Engineer: The binder is meant to cover a surface of helix, strand and loop on a STAS/SEC14 domain-containing protein from Sphingomonadaceae.

The target is: MIELKIDEPTGIIKAVGTGRWSIADVDAFFDKLEPIVANFRASGRPIRFLSDVTGADIQSPEVEARINAHSLQLHQPGDRSAVVVKNILHKAHARDAAVSPQAALFCSYSAAQTWLLAHDYKISA

The starting 63-residue minibinder is: MEEEEEEEEEKEELRRKIEDAMQDIASVLEEALASGGGSLDREEFEIMMRRLFRLMEQYEKLQ

Structure prediction before any mutation:
């Protein structure tokens, strides 16, 4: 399962992924995400994405490839994407599989959020 | 008796969460230094350093 919400106070687009996913699950998630991102871009809002996948399994290579393809198509310079994984083993797997190579990997949700918010100070300055 | 063990287990879990956060922030800072500052500008670097310092203080209080 992959859930999506916008944290309005911070402007961070948040996802929570649990379990093991199908190609259809991934496609449905990005179908929901794309119009949100388009609206943010049209409004001049920066894209800051936080995926909590601490409850997710390691996905199949086919699912990982599909996520990567969607992410690369959606990504633009200046976007920040943070992925929070269960532990250092999952972090190493994600790095080795090159899943979303534009995303930064974290084991700490709070560290990921700090990193995403630090970017806003750079833009404002 | 058992109360003491539960408090120590909760304290250890909090230490581990702080350790994870410190390791993540250190990794971000290390990547920034290795890239010659391309991944973080000076202001971002200071924000991340400040958070790391606060986590270290919090961690020491749990010792």
């Amino acid at each position: 399962m992959i859930e999506l919400k916008i944290d309005e106070p911070t402007g961070i687009i948040k996802a929570v992924g649990t379990g093991r996913w199908s190609i259809a699950d991934v496609d449905a998630f990005f179908d929901k995400l794309e119009p949100i991102v388009a609206n943010f871009r049209a409004s001049g809002r920066p894209i800051r994405f936080l995926s909590d996948v601490t409850g997710a399994d390691i996905q199949s290579p086919e699912v990982e490839a599909r996520i990567n393809a969607h992410s690369l198509q959606l990504h633009q310079p200046g976007d920040r994407s943070a992925v929070v994984v269960k532990n250092i083993l999952h972090k190493a797997h994600a790095r080795d599989a090159a899943v979303s190579p534009q995303a930064a990997l974290f084991c700490s949700y709070s560290a990921a959020q700090t990193w995403l918010l630090a970017h806003d100070y750079k833009i404002s300055a | 008796m058992e109360e003491e063990e539960e408090e120590e287990e909760e304290k250890e879990e909090l230490r581990r969460k702080i350790e994870d956060a410190m390791q993540d922030i250190a990794s971000v800072l290390e990547e920034a230094l290795a890239s010659g500052g391309g991944s973080l500008d000076r202001e971002e670097f200071e924000i991340m350093m400040r958070r790391l310092f606060r986590l270290m203080e919090q961690y020491e209080k749990l010792q």

Analyst: All structures and binding effects here are predicted, not measured. Each variant is compared with the parent sequence, the best binder so far.

Engineer: The start has no reliable pose, so Arg51 in its second helix has no assignable partners. What would you anticipate from R51L?

Analyst: A predicted decline. The variant also lacks a reliable pose, so contacts can't explain why.

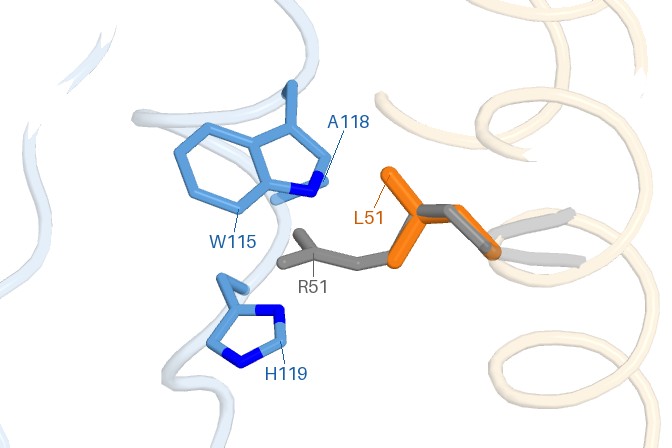
R51L near target Trp115, Ala118 and His119, with the old binder overlaid on the new pose, the old side chain gray, the new orange and target residues blue. Throughout, dashed lines are the polar contacts of just the one model drawn; the discussion ignores those that don't recur across predictions.

Engineer: Ser27, in the binder's first helix, has no assignable partners either. Is S27E enhancing, neutral or detrimental?

Analyst: Enhancing, by prediction, and it joins the parent sequence. A defined pose appears, with Glu27 forming salt bridges to target Lys91 and Arg95. Pairing an acid with these basic residues probably anchors the helix.

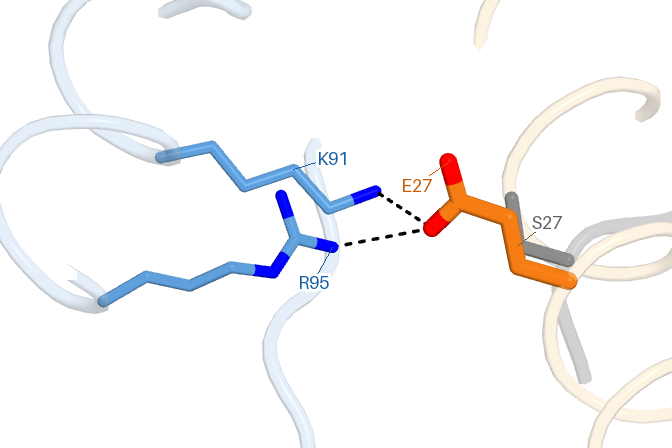
S27E with target Lys91 and Arg95.

Engineer: Binder Val28 rests against target Phe106 and Trp115. Would V28Y bind weaker or stronger?

Analyst: Much weaker, the prediction says, with no dependable pose. A tyrosine ring is probably too large for the space beside those aromatics.

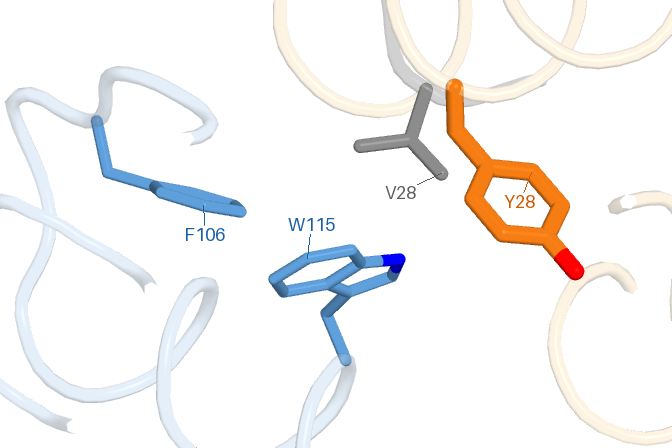
V28Y overlaid on the parent pose, with target Phe106 and Trp115.

Engineer: Binder Asp24 pairs with target Lys91, touches Phe106 and hydrogen-bonds to the backbone of Cys107 and Ser108. Met48, in the binder's second helix, lies against target Thr114 and Trp115. Does D24Q/M48S leave binding unchanged?

Analyst: No, predicted binding drops sharply and the pose becomes uncertain. Glutamine removes a charge and serine removes nonpolar bulk, so either could be responsible.

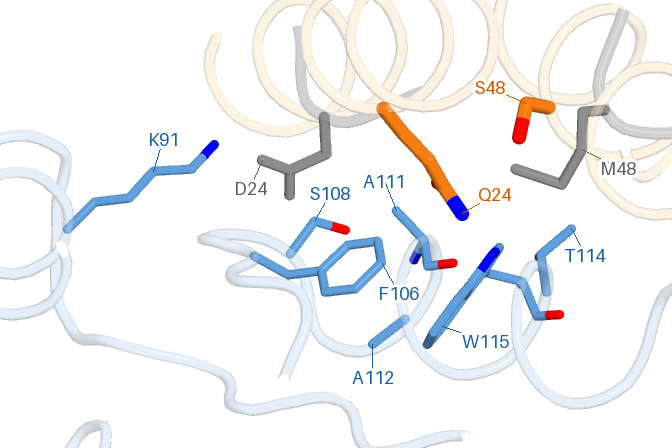
D24Q/M48S overlaid on the parent pose, with target Lys91, Phe106, Thr114 and Trp115.

Engineer: Binder Ile47 touches target Ala118 and Lys122. What would you expect from I47V?

Analyst: A predicted improvement, which is carried forward. Val47 keeps both partners and adds target Tyr121. The shorter side chain may let that loop settle closer.

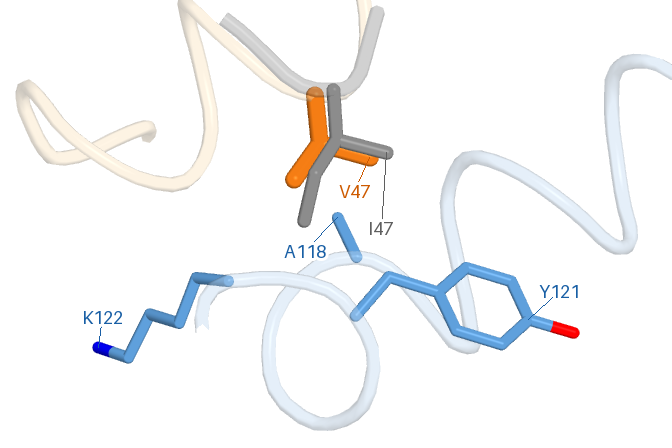
I47V with target Ala118, Tyr121 and Lys122.

Engineer: Asp20, in the binder's first helix, touches target Cys107. How would you classify D20I?

Analyst: Neutral in the model, so it isn't adopted. Ile20 reaches target Ser108 as well as Cys107, apparently too little gain to matter alone.

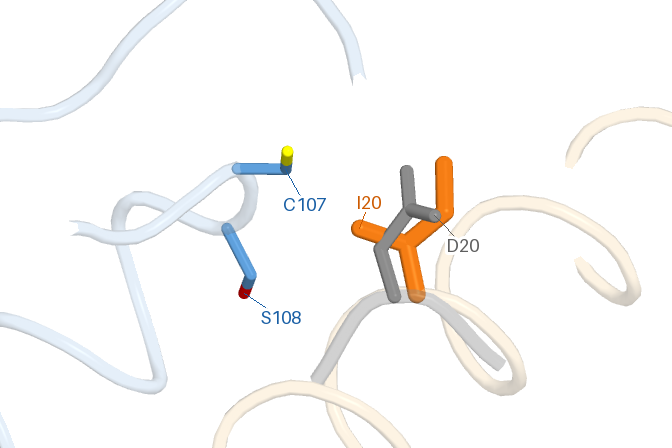
D20I with target Cys107 and Ser108.

Engineer: Binder Ala21 grazes target Ser108, Ser110 and Ala111, while binder Arg50 brushes target Tyr121. Is A21E/R50K weaker or stronger?

Analyst: Probably neither; predicted binding is roughly equal, and the parent sequence stays. Glu21 fits against all three partners, and both it and binder Arg51 hydrogen-bond to target Ser110. However, Lys50 has no lasting contact and binder Ile25 loses its packing against target Ala111, so gains and losses may cancel.

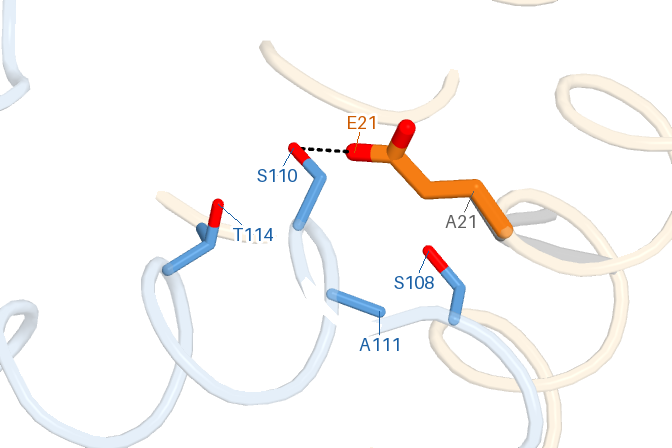
A21E with target Ser108, Ser110, Ala111 and Thr114.

Engineer: Binder Asp20 still touches target Cys107, then, and binder Ala21 still skims the stretch beside it. Does D20I/A21E leave binding unchanged?

Analyst: No, predicted binding goes up, and both swaps are kept. The contacts of Ile20 and Glu21 recur, as do the bond from binder Arg51 and the loss at binder Ile25. Two small gains around the same target loop may add up, although neither swap can take sole credit.

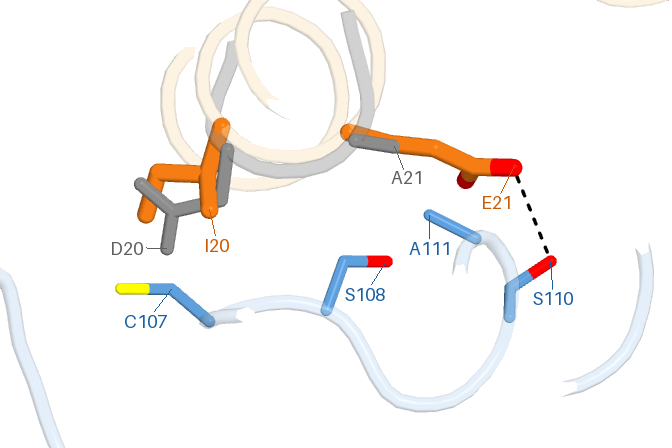
D20I/A21E with target Cys107, Ser108, Ser110 and Ala111.

Engineer: Binder Glu21 now bonds to target Ser110 and sits against Ser108 and Ala111. What do you anticipate from E21Y?

Analyst: A steep predicted decline, with no trustworthy pose. The rigid ring probably can't fit where small alanine and flexible glutamate do.

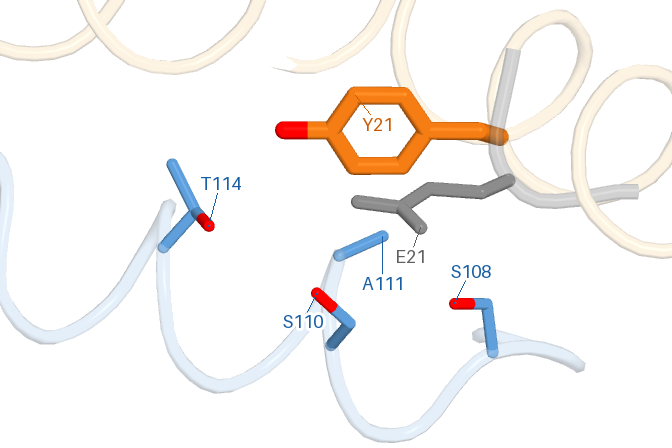
E21Y overlaid on the parent pose, with target Ser108, Ser110 and Ala111.

Engineer: Binder Asp24 holds target Lys91, Phe106, Ala111 and the loop backbone. Glu44, in the binder's second helix, pairs with target Arg80 and touches Ala118, His119 and Lys122. Is D24R/E44Q enhancing, neutral or detrimental?

Analyst: Strongly detrimental, as modelled, leaving no clear pose. Both swaps remove salt-bridging acids, and arginine may also repel target Lys91. Their shares can't be separated.

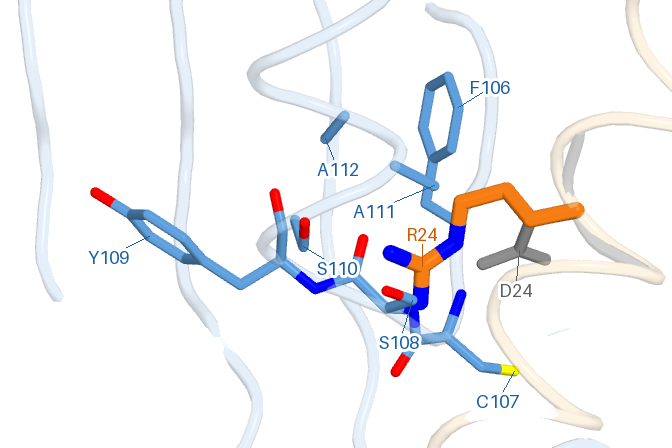
D24R overlaid on the parent pose, with target Phe106, Cys107, Ser108 and Ala111.

Engineer: Binder Asp24 and Glu27 share target Lys91, and Glu27 also pairs with target Arg95. Would D24V/E27L bind weaker or stronger?

Analyst: Far weaker is the expectation, with no settled pose. Nonpolar side chains can replace neither the salt bridges nor the hydrogen bonds to the loop, which likely explains the combined loss.

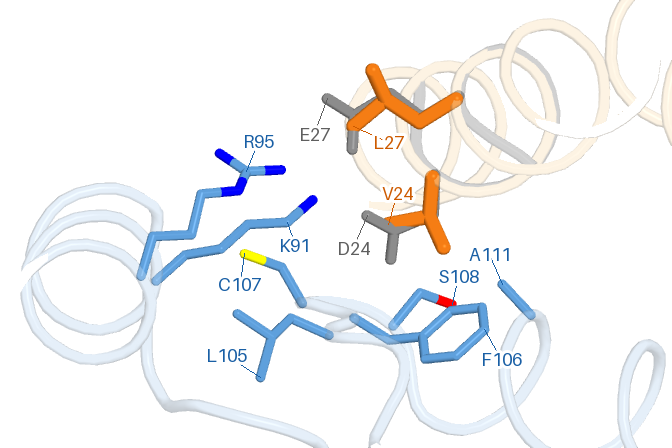
D24V/E27L overlaid on the parent pose, with target Lys91, Arg95 and Phe106.

Engineer: Binder Glu44 bridges to target Arg80 beside Ala118, His119 and Lys122. Does E44Y leave binding unchanged?

Analyst: No, computed binding falls a long way, and the binder can't be placed reliably. The cause could be the lost charge, the added bulk or both.

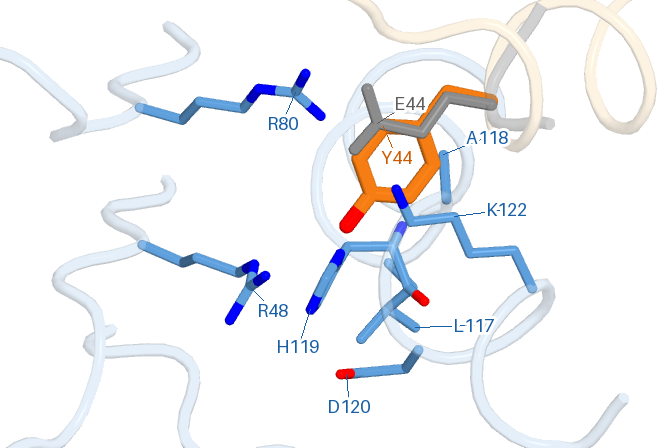
E44Y overlaid on the parent pose, with target Arg80, Ala118, His119 and Lys122.

Engineer: Binder Ile25 only skims target Ala111, and binder Val28 leans on target Phe106. What would you expect from I25R/V28L?

Analyst: A large predicted decline, without a convincing pose. Arginine may bring charge into a nonpolar spot, or leucine may crowd target Phe106. This variant doesn't distinguish them.

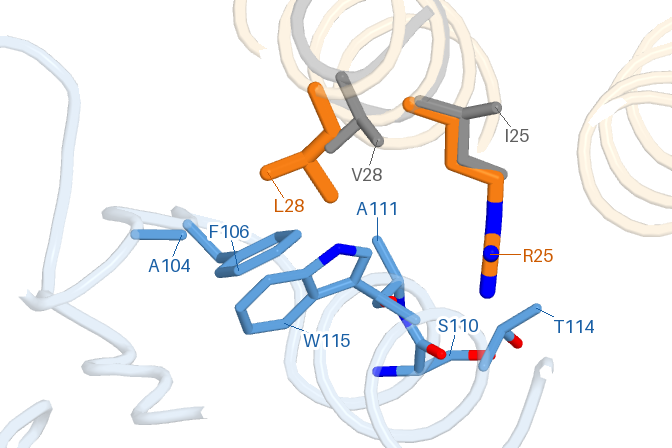
I25R/V28L overlaid on the parent pose, with target Phe106, Ala111 and Trp115.

Engineer: Binder Met48 lies against target Thr114 and Trp115. How would you classify M48L?

Analyst: Neutral for predicted affinity, so methionine stays. Leu48 touches the same residues, suggesting that a similarly sized hydrophobic side chain serves equally well.

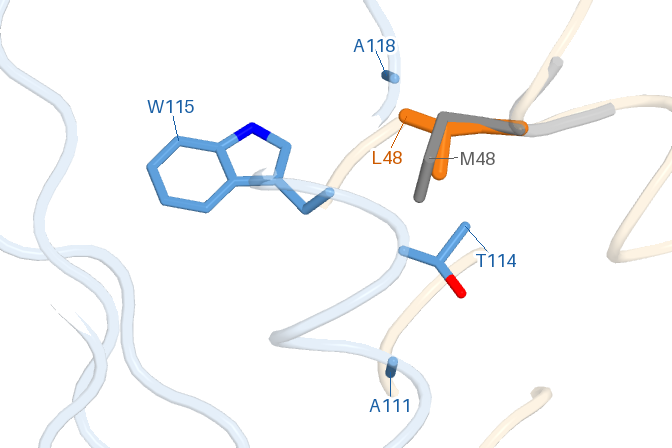
M48L with target Ala111, Thr114, Trp115 and Ala118.

Engineer: Binder Glu21 contacts target Ser108, Ser110 and Ala111. Is E21I weaker or stronger than the parent sequence?

Analyst: Much weaker, by prediction. Ile21 finds no consistent partner and the pose shifts. Binder Glu27 picks up target Phe106 and Cys107, while binder Asp24 loses its hold on both and binder Ile20 leaves Cys107. Isoleucine's side chain can't hydrogen-bond, but neither can alanine's, so its branched bulk is probably part of the trouble.

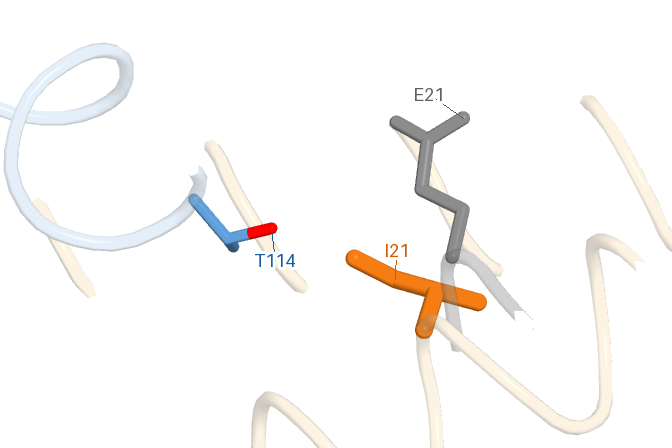
E21I near target Thr114, with the old binder overlaid on the new pose.

Engineer: With binder Met48 still against target Thr114 and Trp115, does M48E leave binding unchanged?

Analyst: No, modelled binding goes down heavily, and no firm pose remains. Since leucine is tolerated, the likely cost is burying a charge against the tryptophan.

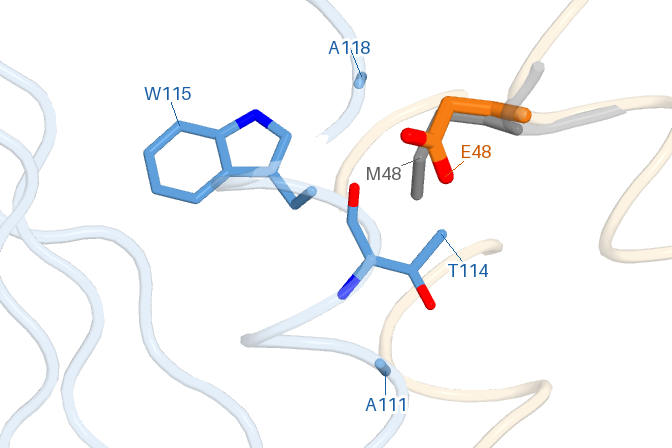
M48E overlaid on the parent pose, with target Thr114 and Trp115.

Engineer: Glu43, in the binder's second helix, touches target Lys122. What do you anticipate from E43D?

Analyst: Essentially no predicted change, and it isn't kept. Asp43 touches the same lysine, so the acid's length seems unimportant.

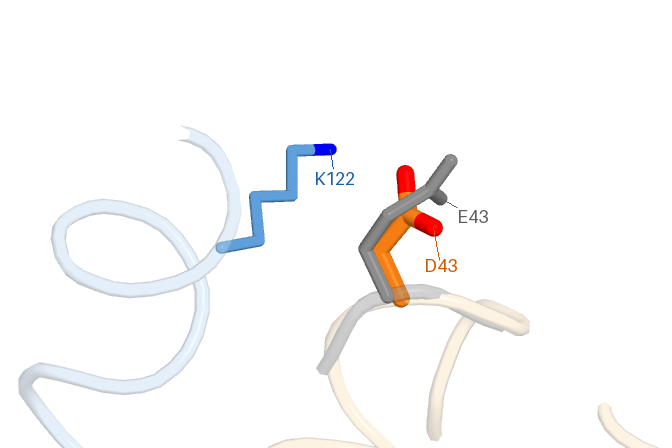
E43D with target Lys122.

Engineer: Starting from that same contact between binder Glu43 and target Lys122, is E43H enhancing, neutral or detrimental?

Analyst: Enhancing in the prediction, and it enters the parent sequence. His43 nestles against target His119 and Ile123 and hydrogen-bonds to the backbone of Tyr121. Binder Glu46, Val47 and Arg50 also gather around target Ile123. This broader grip on the loop apparently outweighs a lost salt bridge between binder Asp41 and target Lys122.

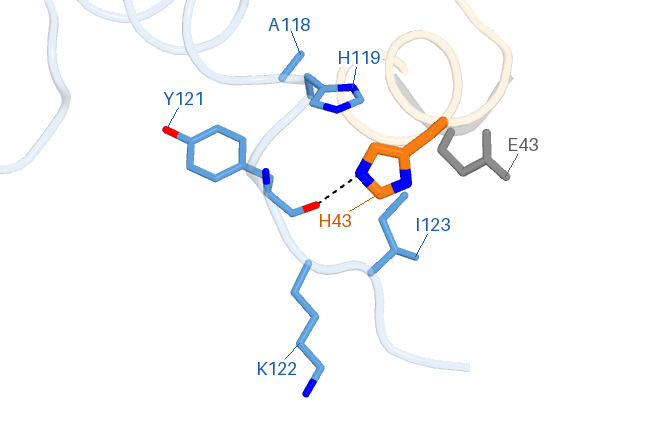
E43H with target His119, Tyr121, Lys122 and Ile123.

Engineer: Binder Glu46 now rests on target Ile123. Would E46A bind weaker or stronger?

Analyst: Probably neither; they are predicted to be about equal, so glutamate stays. Ala46 hardly reaches target Ile123, suggesting that this contact is peripheral.

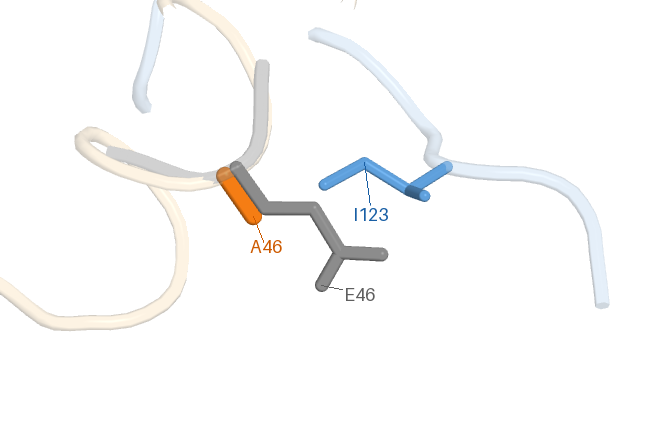
E46A with target Ile123.

Engineer: Which design comes out best overall?

Analyst: The one carrying D20I/A21E/S27E/E43H/I47V. It has a confidently modelled interface and is predicted to bind far better than the start.

Its sequence is: MEEEEEEEEEKEELRRKIEIEMQDIAEVLEEALASGGGSLDRHEFEVMMRRLFRLMEQYEKLQ

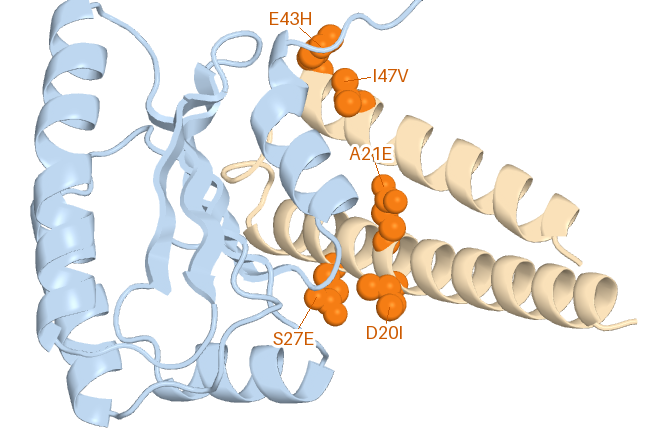
The final complex, with the target pale blue, the binder pale orange and side chains that differ from the start as orange spheres.

Engineer: What does this target want from a binder?

Analyst: The predictions favor acids facing its basic residues: binder Glu27 at target Lys91 and Arg95, binder Glu44 at target Arg80, and binder Asp24 at target Lys91 and the nearby loop backbone. The case for Asp24 rests on its contacts and on double swaps only.

Between those anchors, they favor modest nonpolar side chains on the binder: valine at 28 against target Phe106, valine at 47 against target Ala118, and methionine or leucine at 48 against target Trp115. At the edges, they favor binder Ile20 together with Glu21 around target Ser108, and binder His43 against the loop bearing target Tyr121 and Ile123. Binder position 46 tolerates alanine.

They disfavor tyrosine at binder positions 21, 28 or 44, isoleucine at 21, an acid at 48, and variants that strip away the anchoring acids.